Side-chain changes in a minibinder against GMP/IMP nucleotidase

The target is a GMP/IMP nucleotidase from Pseudomonadota, possibly a single domain of it: MLNWAHIDSVLLDLDGTLLDLHYDNYFWNEFVPARYARNRNLSVTDAKTKLLPRMLELQGTLDWYCVDFWSRELNLDILALKTELRHLIKLRPGARSFLSYLRTQPQRVILATNAHLKSVALKFQQTGLAPLFDRVITSHELGHPKEDQTFWEKFHLLEAFEPKRTLFIDDNLTVLEAAARYGIGHLLCVSRPDLTQPSRTLTGDFTSLAHFDDLLPSDCPRVMR

The starting binder has 63 residues: LSEAWRKRAARAYEELAERFPDEDPLVIADLAQDVADAELDPERGRRRRARRGGKLGAYRFRR

Predicted starting complex, target first:
Amino acid sequence: MLNWAHIDSVLLDLDGTLLDLHYDNYFWNEFVPARYARNRNLSVTDAKTKLLPRMLELQGTLDWYCVDFWSRELNLDILALKTELRHLIKLRPGARSFLSYLRTQPQRVILATNAHLKSVALKFQQTGLAPLFDRVITSHELGHPKEDQTFWEKFHLLEAFEPKRTLFIDDNLTVLEAAARYGIGHLLCVSRPDLTQPSRTLTGDFTSLAHFDDLLPSDCPRVMR
Amino acid sequence: LSEAWRKRAARAYEELAERFPDEDPLVIADLAQDVADAELDPERGRRRRARRGGKLGAYRFRR
């Protein structure tokens, strides 16, 4: 059971944590390869075969998360393509109720995301989440992804949070391990980041979070949307 | 992930795809990561295989 009296700051991931990861999974695993294939007269299988070594080579780097990098690399307008699928951008159940609750509480609430700011802007337009955060920090602003200790060092200089009194929620185990190594005292791993996929049975050494309602006091009103 | 890991995984993908040209690219991507993990980051390999539950083809282009 999380004790809110021990928490001064709440750091939140966006994709796979507050938002259903299905949008990003479908976009990158199906939609982009299909458009890449069409523009080059390839089968989708051949397109995936050409793209996967590049994806693996960049995994976890800042470029891997960068809309502008992939626009150049693939000769596609990635933001325009993301906008075509904006109807798949959805809040996870309980996410809005949780953020609304936090807005009534003294904790500082910060979005900490590897997502490119152009993607964040589109997702905020679709969901209306922007007013619910005290600050938005992106990896591109800091020049390092959340997997790197330098991200946490630079973030800490911008936000004077107390690591031992900070809750961080993310669905990415490598990111959570980086946060743990930095000294963040309270860590939760989302167990079902993509709602079209089953829950993960293992979340590493981290306490799993199945639903945001589990973090609210039992007497807290729920906002379903 | 280190630069060395990323380069090894990409090279392993290309090698495995050549050997198994009819296999699902996502299965090959998982195997390529297993190769890189075994050589360069065995602890990550253990965590990733546990998260995957033994199933291949779980790799996603991006999160």
């Amino acid at each position: 059971m999380l004790n809110w009296a021990h928490i001064d700051s709440v750091l939140l991931d966006l994709d796979g944590t507050l938002l259903d990861l299905h949008y990003d999974n479908y976009f990158w695993n199906e939609f982009v390869p299909a458009r890449y294939a069409r523009n080059r007269n390839l089968s989708v299988t051949d397109a995936k075969t050409k793209l996967l070594p590049r994806m693996l080579e960049l995994q976890g780097t800042l470029d891997w998360y960068c809309v502008d990098f992939w626009s150049r690399e693939l000769n596609l307008d990635i933001l325009a393509l993301k906008t075509e699928l904006r109807h798949l951008i959805k809040l996870r159940p309980g996410a809005r109720s949780f953020l609304s609750y936090l807005r009534t509480q003294p904790q500082r609430v910060i979005l900490a995301t590897n997502a490119h700011l152009k993607s964040v802007a589109l997702k905020f337009q679709q969901t209306g989440l922007a007013p619910l955060f005290d600050r938005v920090i992106t990896s591109h602003e800091l020049g390092h992804p959340k997997e790197d200790q330098t991200f946490w060092e630079k973030f800490h200089l911008l936000e004077a949070f107390e690591p031992k009194r900070t809750l961080f929620i993310d669905d990415n185990l490598t990111v959570l391990e980086a946060a743990a190594r930095y000294g963040i005292g309270h860590l939760l791993c989302v167990s079902r980041p993509d709602l079209t996929q089953p829950s993960r049975t293992l979340t590493g050494d981290f306490t799993s979070l199945a639903h945001f309602d589990d973090l609210l006091p039992s007497d807290c009103p729920r906002v379903m949307r | 992930l280190s630069e060395a890991w990323r380069k090894r995984a990409a090279r392993a993908y290309e090698e495995l795809a050549e050997r198994f040209p009819d296999e699902d690219p996502l299965v090959i991507a998982d195997l390529a990561q297993d190769v890189a993990d075994a050589e360069l980051d065995p602890e990550r390999g253990r965590r990733r295989r546990a998260r995957r539950g033994g199933k291949l083809g779980a790799y996603r282009f991006r999160r």

The site centers on a target helix carrying nonpolar Leu52, Pro53, Met55 and Leu56, followed by Glu57 and a loop. The binder's first two helices lie against this stretch. Its C-terminal loop reaches toward target Trp28, Asn29 and Trp64, while its third helix faces target Glu177 and Arg200. The structures here are computed rather than measured, so every effect on binding is a prediction.

Each variant is made from, and compared with, the best design so far, called the incumbent.

Variant 1. Changing tyrosine 13 to phenylalanine sends predicted affinity sharply up. Either ring, projecting from the binder's first helix, rests against target Thr49, Leu52, Pro53 and Leu56. The contacts alone do not explain the gain, but this largely nonpolar patch plausibly prefers a ring with no hydroxyl to strip of water. This variant becomes the incumbent.

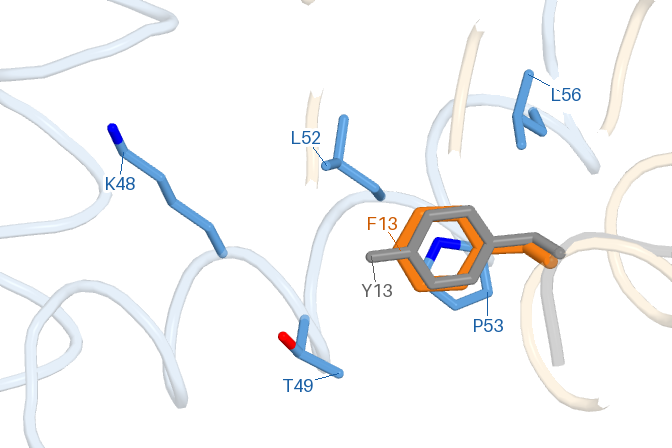
Tyrosine 13 to phenylalanine beside target Thr49, Leu52, Pro53 and Leu56, with the old side chain gray, the new one orange and target residues blue. The close-ups each come from a single predicted structure, whose polar contacts are dashed; a bond that most other predictions lack is treated as absent in the text.

Variant 2. When arginine 52 changes to glutamate, predicted affinity holds. The arginine, in the third helix, has no steady partner, whereas the glutamate touches target Pro198. The binder shifts, gaining contacts through its Ala9 and Leu26 while losing those of its Tyr59, and these may offset each other. The incumbent stays.

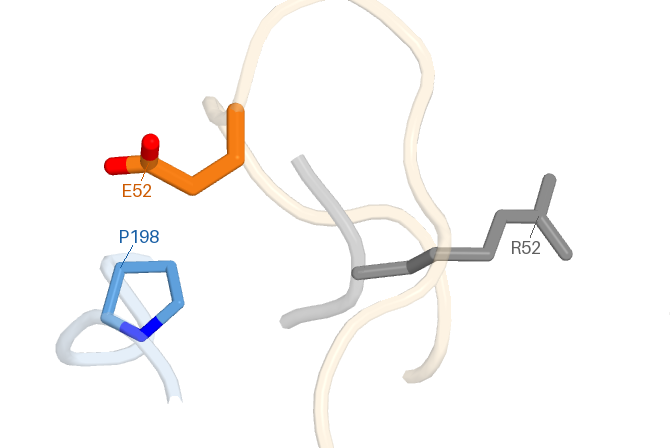
Arginine 52 to glutamate near target Pro198, with the old binder laid onto the new pose.

Variant 3. With arginine 47 changed to lysine, modeled binding appears essentially unaffected. This third-helix arginine forms a salt bridge with target Glu177; in the shifted pose, lysine only grazes that residue and target Asp205. Binder Arg51 also moves away from target Arg200, so relief of repulsion may compensate for the lost bridge. The change is not kept.

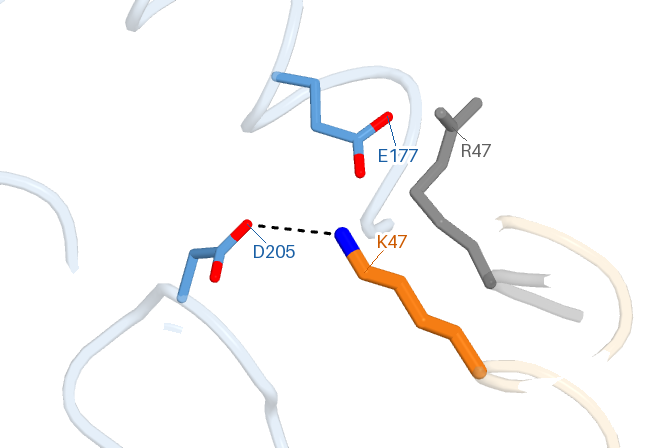
Arginine 47 to lysine, with target Glu177 and Asp205.

Variant 4. In this binder, changing arginine 51 to glutamate and arginine 63 to tryptophan boosts predicted binding. On the third helix, Glu51 turns a like-charge encounter with target Arg200 into a salt bridge. At the binder's C-terminus, where Arg63 hardly makes contact, Trp63 nestles against target Asp24, Trp28, Met55 and Trp64, with a backbone hydrogen bond to target Asn25 and a further hydrogen bond to Asn29. Both changes look favorable, but they come together and the pose shifts, so neither can take the credit alone. Both pass into the new incumbent.

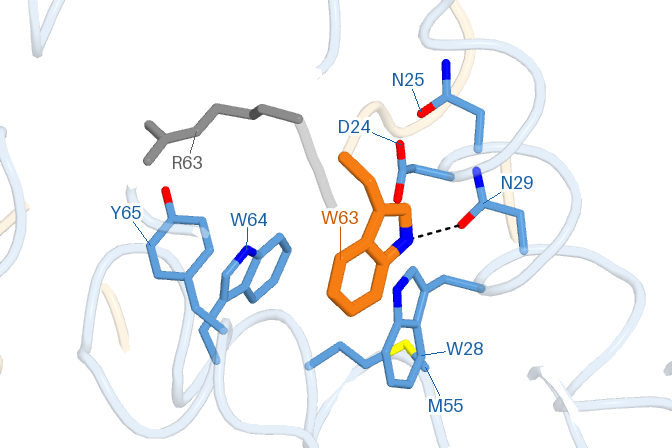
Arginine 63 to tryptophan among target Asp24, Asn25, Trp28, Asn29, Met55 and Trp64.

Variant 5. Changing alanine 29 to isoleucine leaves the design a far weaker predicted binder. The alanine, in the second helix, sits against target Leu52, and isoleucine reaches target Leu56 as well. Added contact does not explain a loss; perhaps the bulky, branched side chain crowds a spot where the helices approach closely. Alanine is retained.

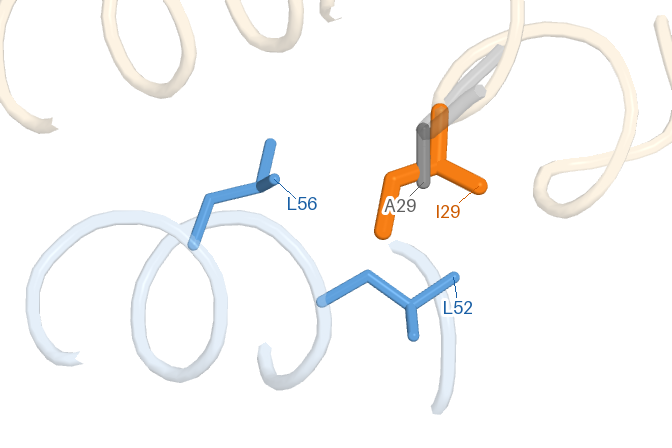
Alanine 29 to isoleucine against target Leu52 and Leu56.

Variant 6. Following the change of phenylalanine 13 to leucine, the complex shows severely impaired predicted binding. The ring spans target Thr49, Leu52, Pro53 and Leu56, but the leucine variant cannot be placed reliably on the target, so its contacts are unknown. A reasonable inference is that this patch needs a broad, flat ring as well as nonpolar character. Phenylalanine stays.

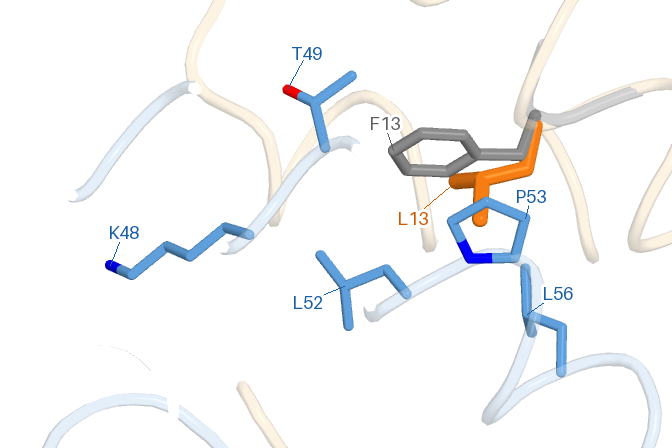
Phenylalanine 13 to leucine, laid onto the earlier design's pose beside target Thr49, Leu52, Pro53 and Leu56.

Variant 7. Changing arginine 6 to lysine sends predicted affinity steeply down. From the first helix, arginine lies along target Glu57, Leu58, Gln59 and Thr61 and hydrogen-bonds to the backbone of that glutamate. Lysine touches only target Glu57 and lacks the bond. Since the charge is the same, the reach and shape of arginine's guanidinium group probably matter. The incumbent stands.

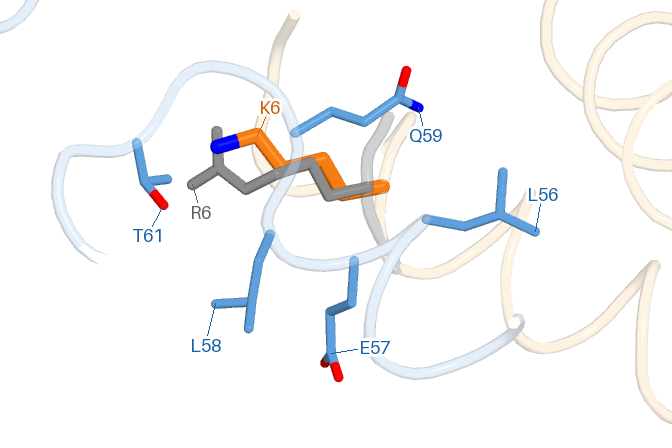
Arginine 6 to lysine, with target Glu57, Leu58, Gln59 and Thr61.

Variant 8. As a result of changing phenylalanine 13 to serine and glutamate 51 to tyrosine, predicted affinity decreases greatly. Serine keeps only target Leu52 from the patch the ring covers, while tyrosine gives up the salt bridge with target Arg200 and touches Leu202 instead. Variant 6 makes the missing ring a likely contributor, but the two effects cannot be separated here. Neither change is kept.

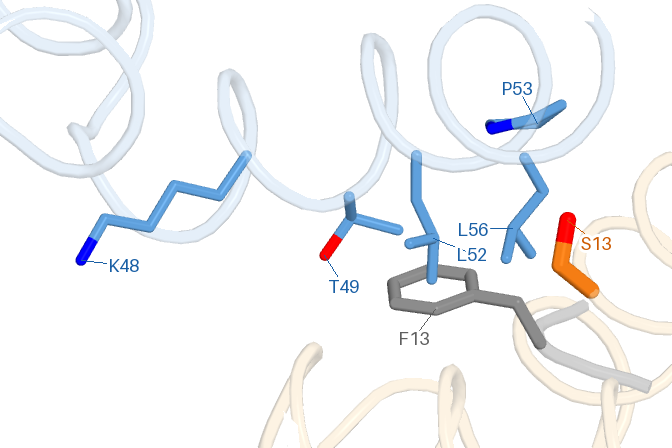
Phenylalanine 13 to serine beside target Thr49, Leu52, Pro53 and Leu56.

Variant 9. With tyrosine 59 changed to phenylalanine, modeled binding appears about the same. In the incumbent, this loop tyrosine leans on target Arg200 and hydrogen-bonds to its backbone. Phenylalanine lacks the hydroxyl and settles against target Gln197 and Pro198. The chemical change matches that of variant 1, but this residue switches partners readily and seems to contribute little. Tyrosine remains.

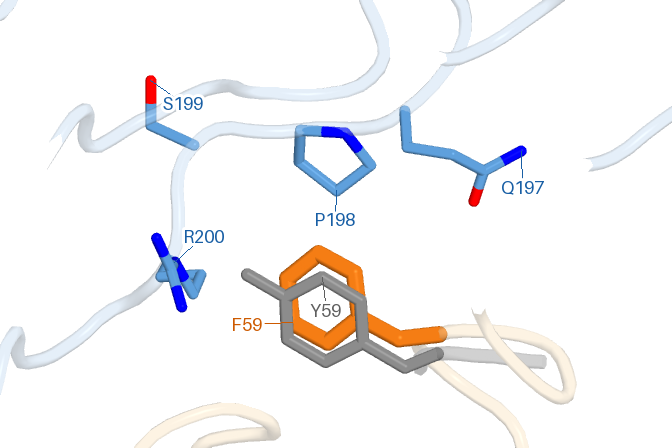
Tyrosine 59 to phenylalanine near target Gln197, Pro198, Ser199 and Arg200.

Variant 10. In this binder, changing alanine 50 to leucine does not appreciably alter predicted binding. Both side chains meet target Leu202 from the third helix. A backbone hydrogen bond to target Thr201 disappears, while binder Arg62 gains a salt bridge with target Asp171. There seems to be room for the extra bulk but little reward, and the incumbent stays.

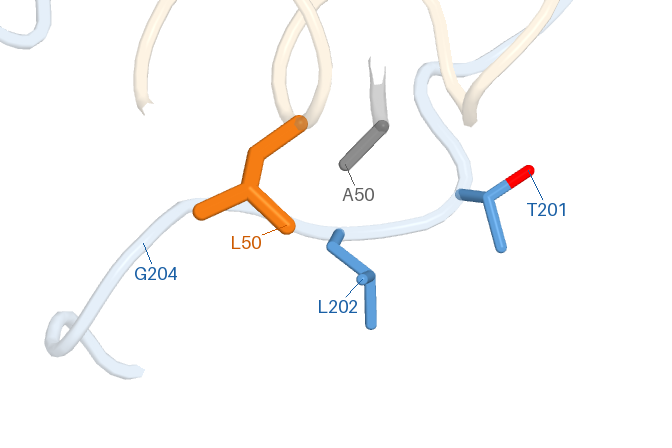
Alanine 50 to leucine, with target Thr201, Leu202 and Gly204.

Variant 11. Changing alanine 10 to lysine leaves a binder predicted to be about equally good. This first-helix position keeps its contacts with target Pro53 and Glu57 and adds a salt bridge to the latter. Surface salt bridges often barely repay the cost of displacing water, and binder Glu43 also comes near the like charge of target Glu177. Either could explain the result. Lysine is not adopted.

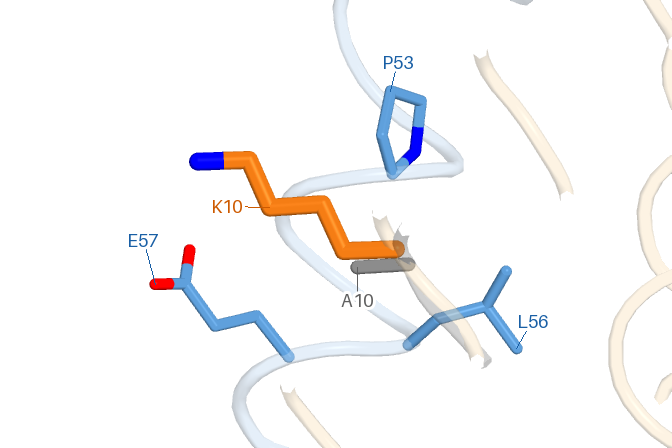
Alanine 10 to lysine beside target Pro53, Leu56 and Glu57.

Variant 12. Following the change of arginine 6 to tryptophan, the complex shows greatly impaired predicted binding. Tryptophan touches target Leu56 and Gln59 but loses the hydrogen bond to the backbone of target Glu57 and the contacts with Leu58 and Thr61. Together with variant 7, this suggests that neither bulk nor charge can replace arginine's particular fit. Arginine stays.

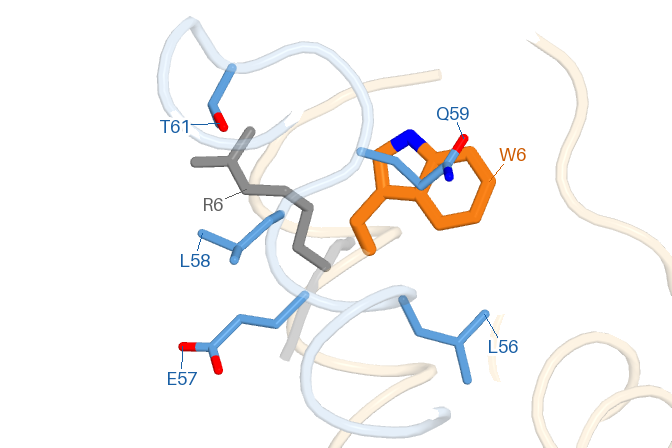
Arginine 6 to tryptophan, with target Leu56, Glu57, Leu58, Gln59 and Thr61.

Variant 13. Changing leucine 26 to tryptophan moves predicted affinity up. Both residues reach from the second helix to target Asn29 and Leu52. The larger ring may cover that surface more fully, although the unchanged partners leave the reason uncertain, and binder Ala10, Ala29 and Ala50 each lose some contact. This variant becomes the incumbent.

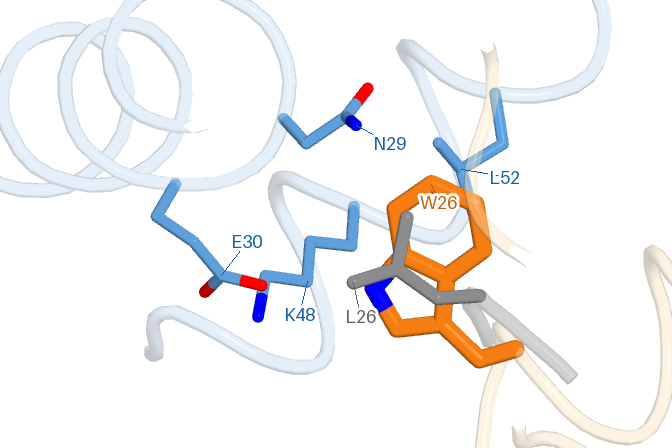
Leucine 26 to tryptophan among target Asn29, Glu30, Lys48 and Leu52.

Variant 14. As a result of changing tryptophan 26 to glutamine and arginine 62 to serine, predicted affinity decreases sharply. Glutamine gives up the ring's packing against target Asn29 and Leu52, only brushing Lys48 and Leu52. Serine, in the terminal loop, removes a like charge near target Arg200 but makes little contact, and binder Trp63 loses its hydrogen bond to target Asn29. The lost ring is a plausible cause, though the pairing prevents a firm assignment. Both changes are dropped.

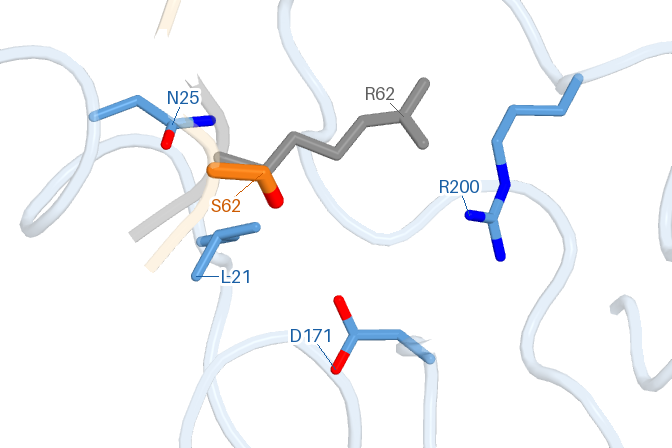
Arginine 62 to serine, with target Leu21, Asn25, Asp171 and Arg200.

Variant 15. With glutamate 14 changed to aspartate, modeled binding appears unaffected. Either acid, on the first helix, only skims target Pro53. Shortening a side chain at the rim while keeping its charge presumably disturbs little, and the incumbent stands.

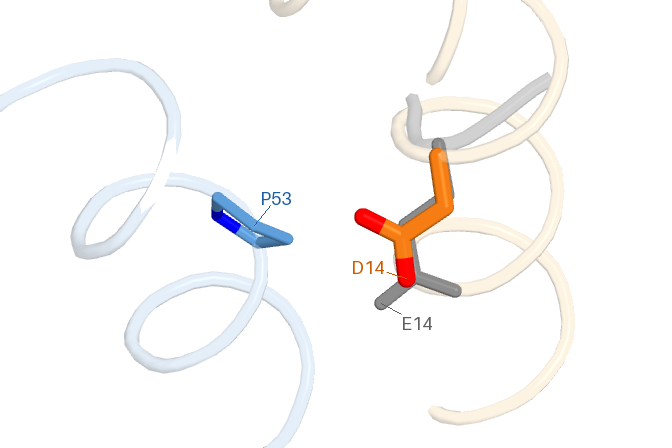
Glutamate 14 to aspartate near target Pro53.

Variant 16. In this binder, changing phenylalanine 61 to lysine greatly reduces predicted binding. This loop phenylalanine sits among target Leu52, Met55, Leu56 and Trp64 and makes a backbone hydrogen bond to target Asn29. Lysine contacts only target Trp28 and Trp64, and binder Trp63 loses its backbone bond to target Asn25. A flexible, charged chain probably fills this nonpolar hollow poorly and unsettles the loop. Phenylalanine is retained.

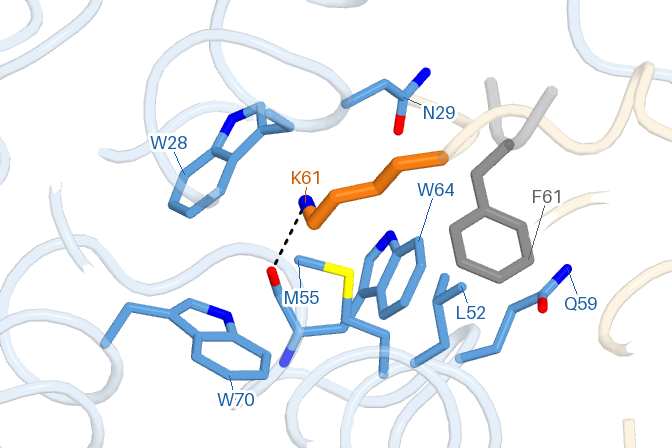
Phenylalanine 61 to lysine among target Trp28, Asn29, Leu52, Met55 and Trp64.

Variant 17. Changing arginine 62 to glutamate leaves predicted binding about as good as before. The charge reversal replaces repulsion from target Arg200 with a salt bridge, but it also puts an acid close to target Asp171. With both charges nearby, the gain and the penalty may cancel. The incumbent stays.

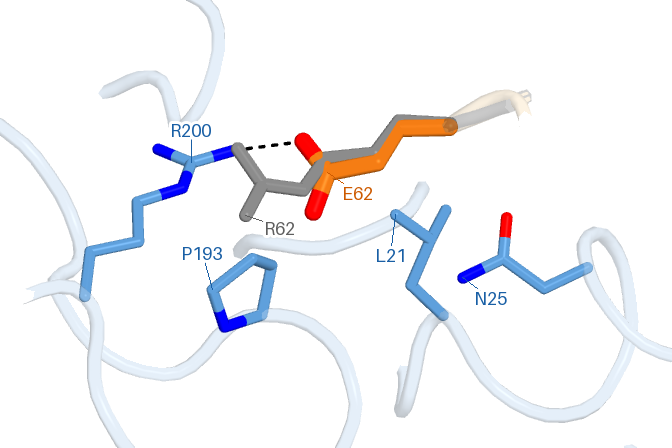
Arginine 62 to glutamate, with target Leu21, Asn25, Pro193 and Arg200.

The best design overall is variant 13, which is predicted to bind far better than the start and has a confidently modeled interface. It carries tyrosine 13 to phenylalanine, leucine 26 to tryptophan, arginine 51 to glutamate and arginine 63 to tryptophan.

Its sequence is: LSEAWRKRAARAFEELAERFPDEDPWVIADLAQDVADAELDPERGRRRRAERGGKLGAYRFRW

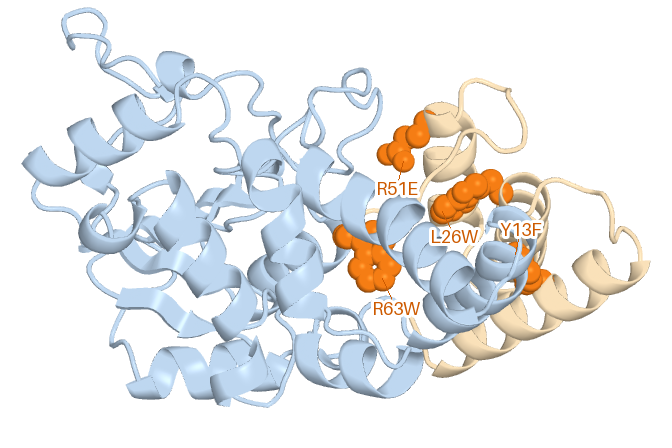
The whole final complex, with the target pale blue, the binder pale orange and the side chains that differ from the start as orange spheres.

Against this target, the predictions favor aromatic rings around the nonpolar surface of target Leu52, Met55 and Leu56: phenylalanine at binder positions 13 and 61, and tryptophan at 26. They also favor a small alanine at binder position 29, and arginine at 6, where it reaches the backbone of target Glu57. Binder Trp63, against target Trp28 and Trp64, and binder Glu51, facing target Arg200, are favored as a pair whose separate contributions remain unknown.

The predictions argue against adding a hydroxyl or removing the ring at binder position 13, replacing the arginine at 6 with lysine or tryptophan, and placing isoleucine at 29 or lysine at 61. The single changes tried at binder positions 10, 14, 47, 50, 52, 59 and 62 make little difference, even when they add a salt bridge. Overall, the models reward side chains that fit the central patch closely more than extra charge pairs around its edge.